The target was a DUF7674 domain-containing protein from Chitinophaga, possibly a single domain of the full protein.

Target sequence: MLPDSKISLLLGQQIQGLAVAMEQHNGRGKVSKVIHSFADYTSQMIRLGKTAEVKRCFTMAAVLYHNGSALLKNAIESVYVYALSPMLQCHTKNLLPATLRRIRTHHLQTAGV

The site was largely helical, with nonpolar Leu10, Met60 and Val63 among polar Gln13, Gln14, His66 and Asn67, and positively charged Lys6, Arg101 and Arg102. The binder, a 68-residue minibinder, met it with two helices.

Starting design: SNRREELKEIRRIILKYLRKQIRAIKRKLRSSGPDSEESEELLEKLEELEEMIEFIQESREDEDDAAQ

Predicted complex (target, then binder):
Amino acid sequence: MLPDSKISLLLGQQIQGLAVAMEQHNGRGKVSKVIHSFADYTSQMIRLGKTAEVKRCFTMAAVLYHNGSALLKNAIESVYVYALSPMLQCHTKNLLPATLRRIRTHHLQTAGV
Amino acid sequence: SNRREELKEIRRIILKYLRKQIRAIKRKLRSSGPDSEESEELLEKLEELEEMIEFIQESREDEDDAAQ
Repeated sequence: MLPDSKISLLLGQQIQGLAVAMEQHNGRGKVSKVIHSFADYTSQMIRLGKTAEVKRCFTMAAVLYHNGSALLKNAIESVYVYALSPMLQCHTKNLLPATLRRIRTHHLQTAGV
Repeated sequence: SNRREELKEIRRIILKYLRKQIRAIKRKLRSSGPDSEESEELLEKLEELEEMIEFIQESREDEDDAAQ
């Protein structure tokens, strides 16, 4: 299992555009704050149309979800996927791995049916 | 440095877990029908897990090359 204190190190190394933001957390930030920074970066890449980087971010989020504590899993569900879900167009939602797609589908079903 | 070694250990933990999940999925696939809804879901999960492994392994290879 990935320790919560190591999430910012991993994110900053696997996603180079996050390196500076993750260094500011320095393993001491709450999981939700670290994941919020990650969601902010991913949303910026979506707005800029950086499709390859968005796919890298989604793959990284799925890695965190599978390997994380219950707290990290909840942050991926309730912070990351929740924040990004309204931004997804046809082209960008096809980039979601199955893990994140199932979470998003559940959110959409509960938000307004 | 200490950061490089720490990152190697983190990646090792992640890969070990992802490979464990792949083995479990492969076992389930052997017992399910080839065209079942369960089989299709398992294959999708397997492909996703393999993509995650490739993503992590790419970073390891880059670091090993840089260390030379």

All complexes were modeled, and the binding outcomes drawn from them were predictions, not measurements.

Trial 1 changed isoleucine 13 to arginine, leucine 49 to glutamine and phenylalanine 55 to leucine. The originals respectively touched target Met1, grazed His66, and lay against Gln14, Arg56, Thr59 and Met60. Affinity was expected to fall sharply. No reliable pose emerged; losing the broad aromatic contact was one possible cause. The starting sequence remained the working design.

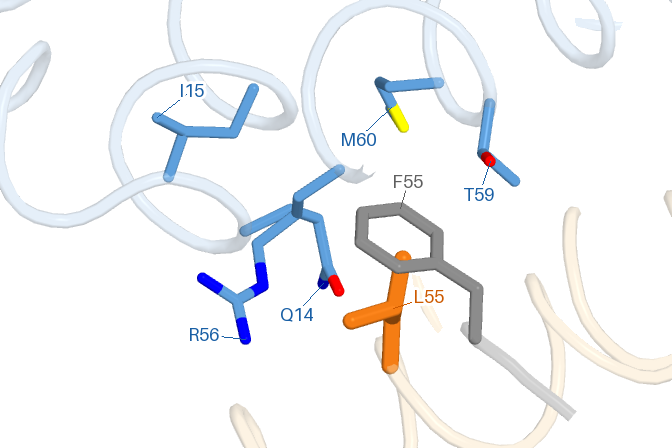
Phenylalanine 55 to leucine near target Gln14, Arg56, Thr59 and Met60, with the old side chain gray, the new orange and target residues blue. Throughout, dashed lines are the polar contacts of just the one model drawn; the text follows the consensus of the predictions, so the two can differ.

Trial 2 changed glutamate 6 to isoleucine, isoleucine 10 to methionine and methionine 52 to tyrosine. The first formed a salt bridge with target Lys6, the second touched Lys6 and Leu10, and the third Ala62, Val63 and His66. The set was expected to reduce affinity greatly and was dropped. The bridge vanished and the pose shifted, with the tyrosine now on target Arg56, Thr59 and Met60, perhaps too bulky for the original spot.

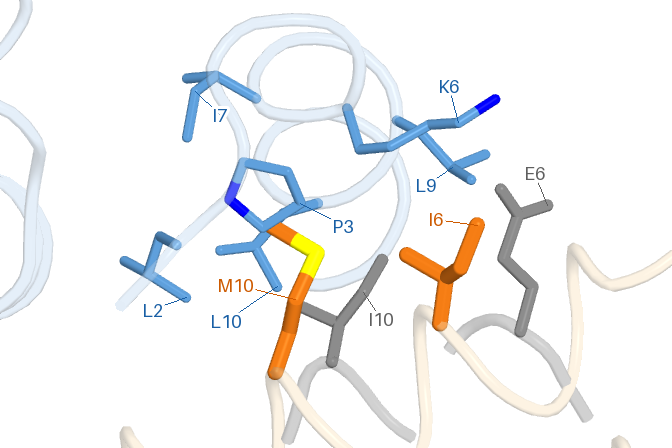
Isoleucine 10 to methionine and glutamate 6 to isoleucine near target Lys6 and Leu10.

Trial 3 changed serine 59 to glycine, removing a hydroxyl bonded to target Gln14. This was expected to enhance affinity and became the working design. Glycine barely reached Gln14, which gained a hydrogen bond involving the backbone at binder Phe55. The extra room may have let Gln14 settle against the helix.

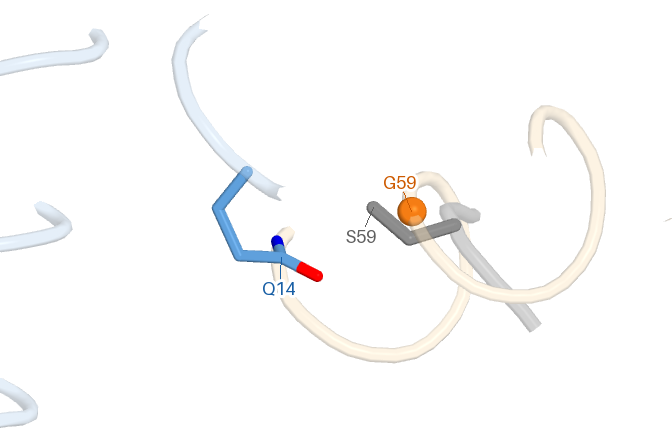
Serine 59 to glycine beside target Gln14.

Trial 4 changed tyrosine 17 to asparagine, glutamate 41 to arginine and lysine 45 to aspartate. The tyrosine rested on target His66, the glutamate had no steady partner, and the lysine grazed Arg102. Expected affinity rose, and all three were kept. The asparagine hydrogen-bonded to target Asn67 and the His66 backbone, while the aspartate formed a salt bridge with Arg102. Both the polar pairing and the charge reversal plausibly helped.

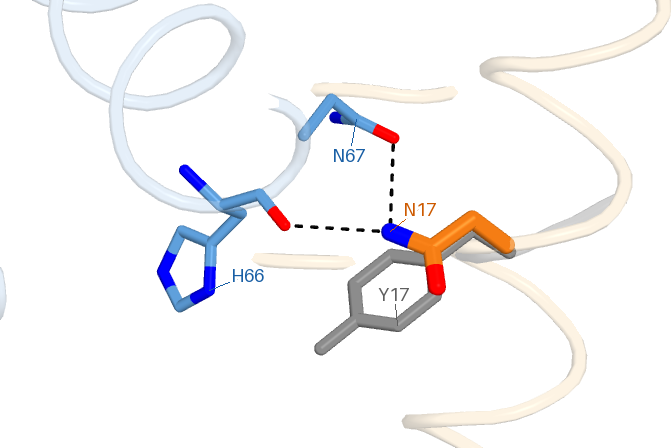
Tyrosine 17 to asparagine beside target His66 and Asn67.

In trial 5, isoleucine 14 to methionine came with glutamate 44 to lysine and methionine 52 to glutamine. The originals respectively touched target Val63 and Asn67, paired with Arg101, and covered Ala62, Val63 and His66. The variant was expected to reduce affinity and was discarded. The glutamine bonded to His66, but the Arg101 bridge disappeared, and flexible methionine may have fitted less snugly than isoleucine.

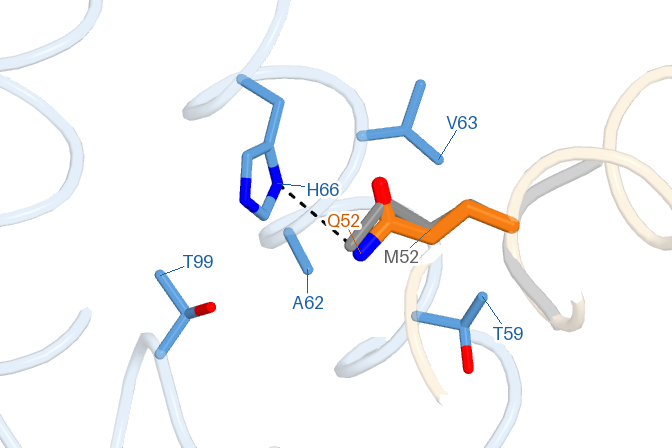
Methionine 52 to glutamine near target Ala62, Val63 and His66.

Trial 6 changed glutamate 6 to tryptophan, isoleucine 10 to glutamate and glutamate 48 to histidine. These had respectively paired with target Lys6, touched Lys6 and Leu10, and hydrogen-bonded to Thr99 and the Ala98–Thr99 backbone. Lower affinity was expected, so none was kept. Histidine made none of those bonds, and the new glutamate left Leu10. A carboxylate probably suited the backbone amides better than that greasy surface.

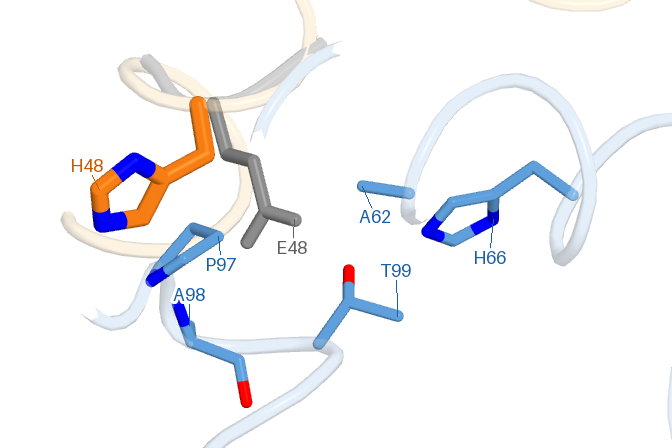
Glutamate 48 to histidine near target Pro97, Ala98 and Thr99.

Trial 7 combined isoleucine 10 to glutamate, arginine 11 to lysine and isoleucine 14 to tyrosine, at positions contacting target Lys6 and Leu10, Gln14, and Val63 and Asn67, respectively. It was expected to reduce affinity and was set aside. Lysine and tyrosine retained the old partners, but glutamate again left Leu10, suggesting that position 10 needed a nonpolar side chain.

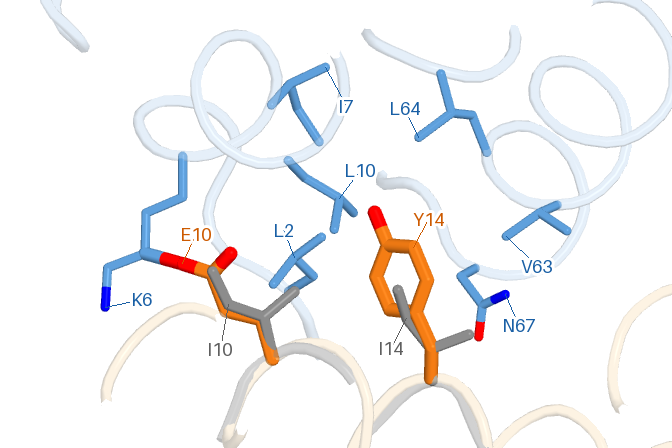
Isoleucine 14 to tyrosine and isoleucine 10 to glutamate near target Leu10, Val63 and Asn67.

Trial 8 changed arginine 3 to tryptophan, glutamate 44 to arginine and glutamate 58 to arginine. Binder Arg3 touched target Leu9, Glu44 paired with Arg101, and Glu58 had no lasting contact. Expected affinity hardly moved, and the working design stood. Tryptophan reached target Leu9 and Gln13, while neither arginine found a partner. The lost bridge was apparently dispensable or offset.

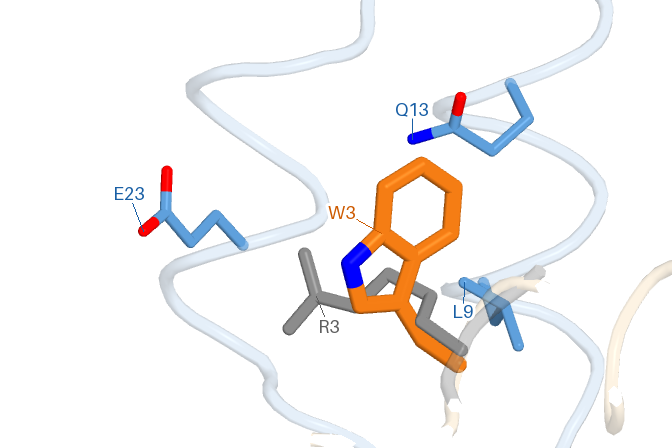
Arginine 3 to tryptophan near target Leu9, Gln13 and Glu23.

Trial 9 changed arginine 3 to asparagine, isoleucine 14 to arginine and asparagine 17 to histidine. Their partners had been target Leu9, Val63 and Asn67, and His66 and Asn67, respectively. A large reduction in affinity was expected, and the variant was dropped. It had no dependable pose, possibly because a long charged side chain now faced Val63.

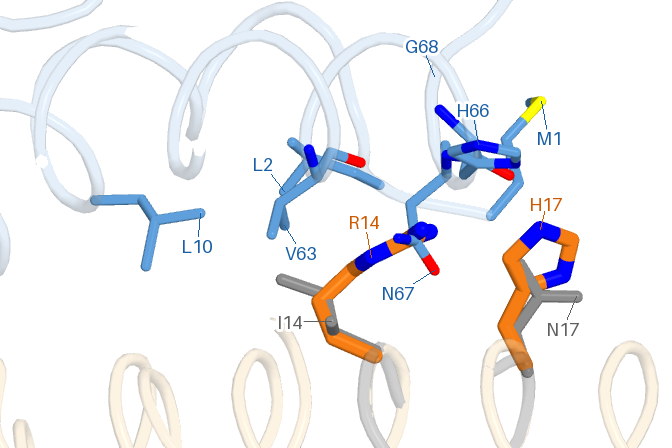
Isoleucine 14 to arginine and asparagine 17 to histidine, laid onto the earlier pose near target Val63, His66 and Asn67.

Trial 10 changed isoleucine 14 to serine, phenylalanine 55 to isoleucine and glutamate 58 to methionine. The isoleucine lay on target Val63 and Asn67, the phenylalanine spanned Gln14, Ile15, Arg56, Thr59 and Met60, and the glutamate was unpartnered. This was expected to reduce affinity steeply and went no further. Serine lost Val63, and the new isoleucine lost Gln14 and Ile15, so both probably left gaps.

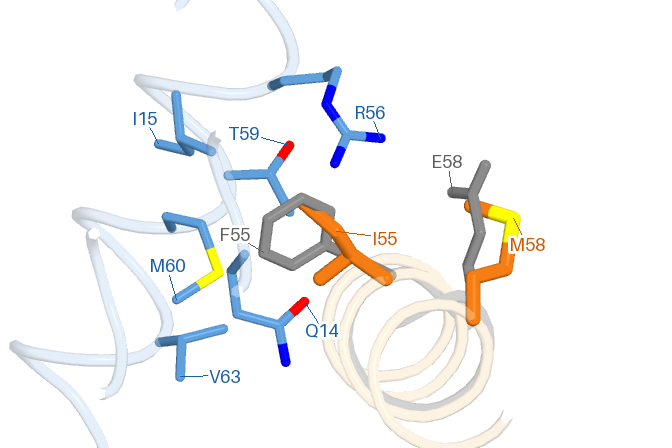
Phenylalanine 55 to isoleucine and glutamate 58 to methionine near target Gln14, Arg56 and Met60.

Trial 11 brought glutamate 44 to aspartate, leucine 49 to serine and methionine 52 to asparagine. The originals respectively paired with target Arg101, brushed His66, and covered Ala62, Val63 and His66. Affinity was expected to stay similar, and nothing was adopted. Aspartate preserved the bridge and asparagine touched only Val63, while binder Glu48 gained a bond to target His66, perhaps compensating for lost packing.

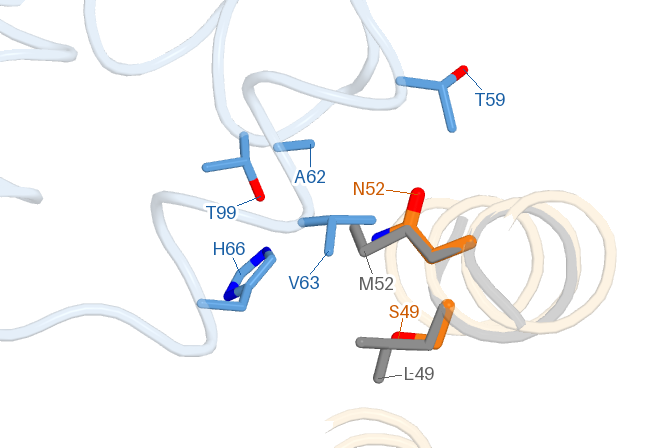
Methionine 52 to asparagine and leucine 49 to serine near target Val63 and His66.

Trial 12 changed glutamine 21 to leucine, replacing hydrogen bonds to target His66 and its backbone. With little change in affinity expected, the glutamine stayed. Leucine rested against His66, apparently an even exchange of polar contact for nonpolar.

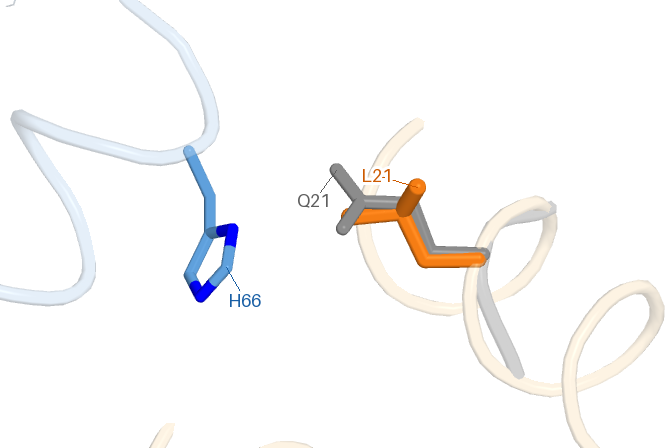
Glutamine 21 to leucine beside target His66.

Trial 13 changed asparagine 17 to methionine, phenylalanine 55 to methionine and isoleucine 56 to valine. These had respectively bonded to target His66 and Asn67, filled the patch around Gln14 and Met60, and touched Val63. The trio was expected to reduce affinity and was not kept. Valine held its contact, but position 17 lost its hydrogen bonds and position 55 its packing on Gln14 and Ile15; either could have mattered.

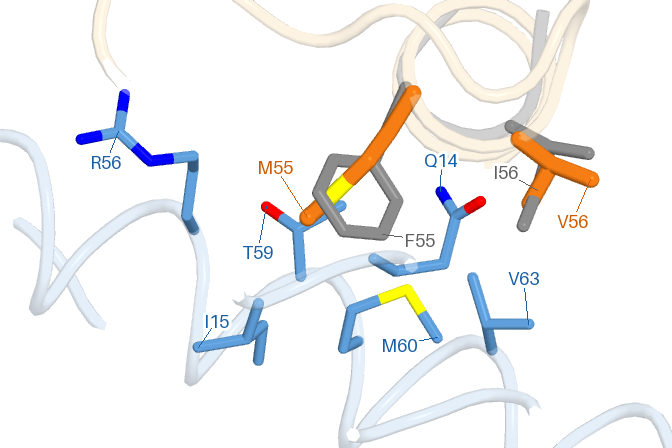
Phenylalanine 55 to methionine and isoleucine 56 to valine near target Gln14, Met60 and Val63.

Trial 14 changed arginine 11 to methionine, methionine 52 to asparagine and aspartate 62 to glutamate. The arginine bonded to target Gln14, the methionine covered Ala62, Val63 and His66, and the aspartate had no stable partner. These substitutions were expected to enhance affinity and entered the working design. The new methionine lay against Gln14 and asparagine against Val63, while binder Ile14 and Leu18 gained target Leu10 and Asn67, respectively. Closer seating of the first helix may have contributed.

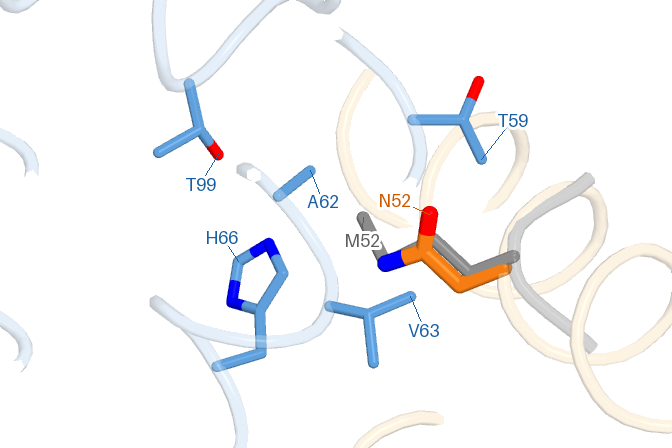
Methionine 52 to asparagine near target Ala62, Val63 and His66.

Trial 15 changed arginine 4 to aspartate, isoleucine 13 to methionine and serine 32 to threonine. Only the isoleucine reached the target, grazing Met1. Expected affinity was essentially unchanged, as was the working design. Methionine touched target Met1 and Leu2, but packing at this chain end seemed to add little.

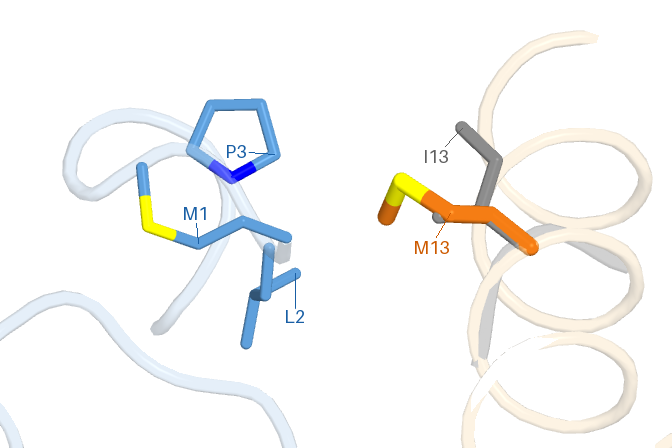
Isoleucine 13 to methionine near target Met1 and Leu2.

Trial 16 changed glutamate 6 to alanine, isoleucine 13 to aspartate and leucine 49 to phenylalanine, which had respectively paired with target Lys6, grazed Met1 and touched His66. No clear shift in affinity was expected, and none was retained. Phenylalanine still met His66, while the Lys6 bridge and Met1 contact disappeared, suggesting that neither was essential.

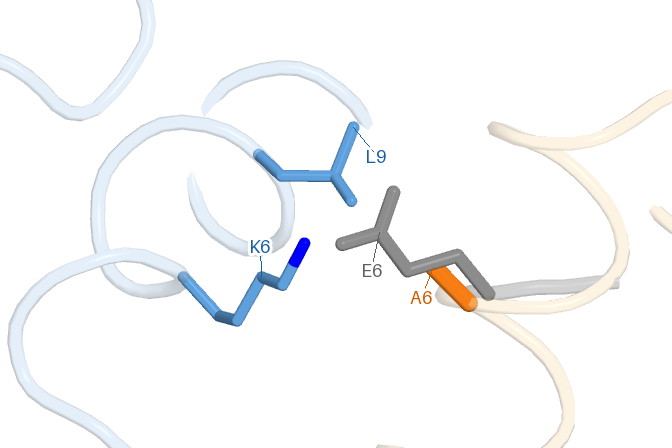
Glutamate 6 to alanine near target Lys6 and Leu9.

Trial 17 changed arginine 4 to aspartate, glutamine 57 to lysine and glutamate 63 to valine. Only the glutamate had a steady partner, hydrogen-bonding to target Gln13. Enhanced affinity was expected, and all three were carried forward. Valine packed against Gln13, possibly covering its hydrocarbon portion, while the other two stayed clear of the target. The contacts did not establish the cause.

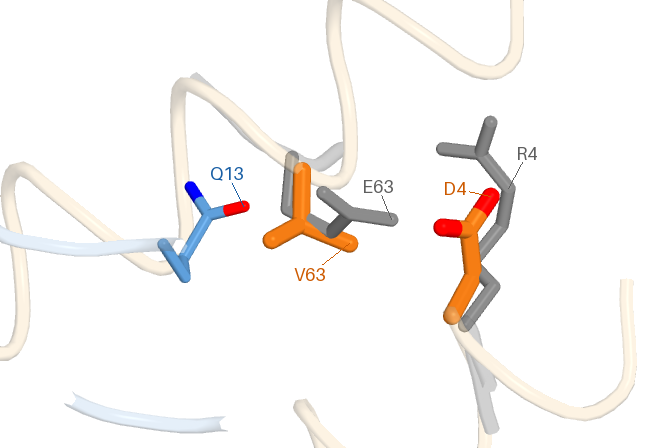
Glutamate 63 to valine and arginine 4 to aspartate, with target Gln13.

Trial 18 changed glutamate 44 to glutamine, asparagine 52 to leucine and phenylalanine 55 to tryptophan. The originals respectively paired with target Arg101 and Arg102, touched Val63, and lay on Gln14, Arg56, Thr59 and Met60. The set was expected to reduce affinity substantially and was abandoned. Both bridges vanished, and tryptophan lost Gln14 and Arg56, perhaps too large to sit as phenylalanine had.

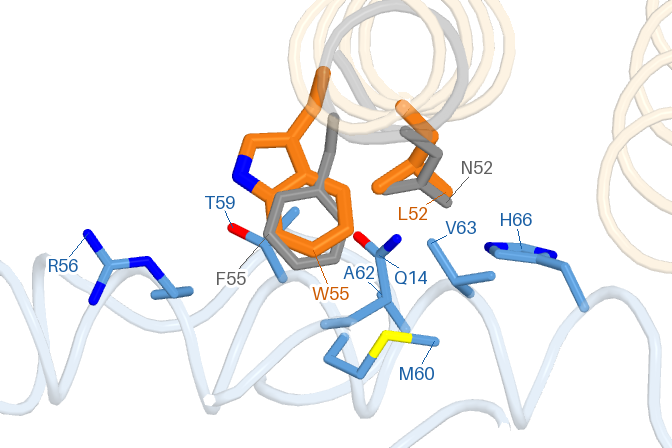
Phenylalanine 55 to tryptophan and asparagine 52 to leucine near target Gln14, Met60 and Val63.

Trial 19 changed isoleucine 14 to leucine, glutamate 44 to alanine and asparagine 52 to glutamine. Their partners had been target Leu10, Val63 and Asn67; Ala98, Arg101 and Arg102; and Val63, respectively. Affinity was expected to decline, leaving the working design in place. Leucine kept the same neighbors and glutamine added Ala62, but alanine formed no bridges, and binder Glu48 lost its bond to the target Ala98 backbone. Those polar losses or subtly poorer packing could have been responsible.

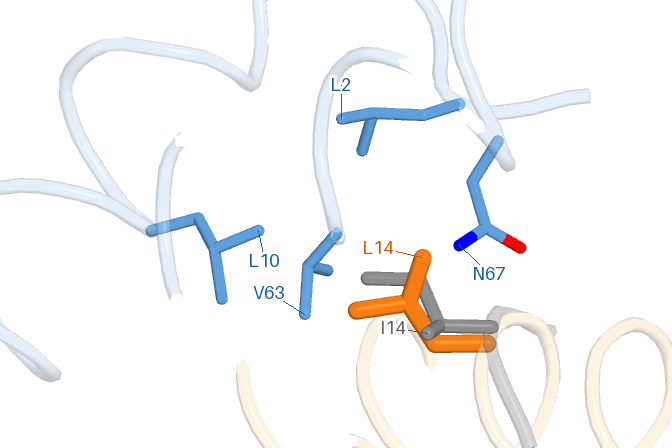
Isoleucine 14 to leucine near target Leu10, Val63 and Asn67.

The best design overall came from trial 17 and included the substitutions from trials 3, 4 and 14. It had a confidently modeled interface and far higher expected affinity than the start.

Final design: SNRDEELKEIMRIILKNLRKQIRAIKRKLRSSGPDSEESERLLEDLEELEENIEFIKEGREEVDDAAQ

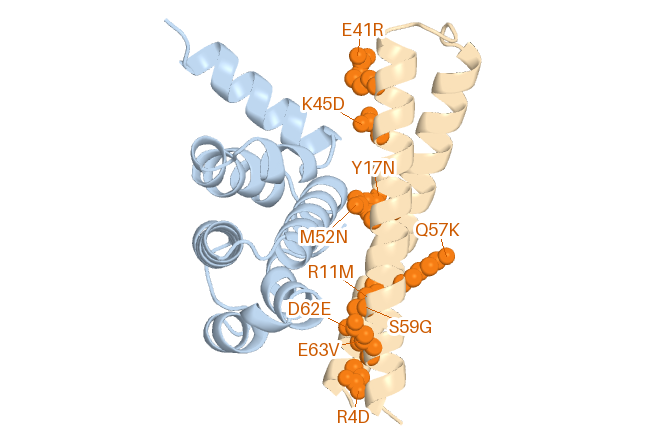
The whole final complex, with the target pale blue, the binder pale orange and side chains differing from the start as orange spheres.

The predictions favored binder Ile10 and Ile14 over target Leu10 and Val63, and Phe55 across target Gln14, Arg56, Thr59 and Met60. Every variant replacing one of these fared worse, though always alongside other substitutions. Around that core, they favored binder Asn17 bonding to target His66 and Asn67, Glu48 at the Ala98–Thr99 backbone, and acidic side chains at 44 and 45 facing Arg101 and Arg102, although losing the bridge at 44 was once tolerated. Glycine at binder position 59 was the only gain isolated to one substitution; Met11, compact Asn52 and Val63 in the binder arrived in groups. Binder positions 6, 13, 21 and 49 appeared more forgiving. The predictions argued against charge at 10 or 14, resizing the side chain at 55, and bulk at 52.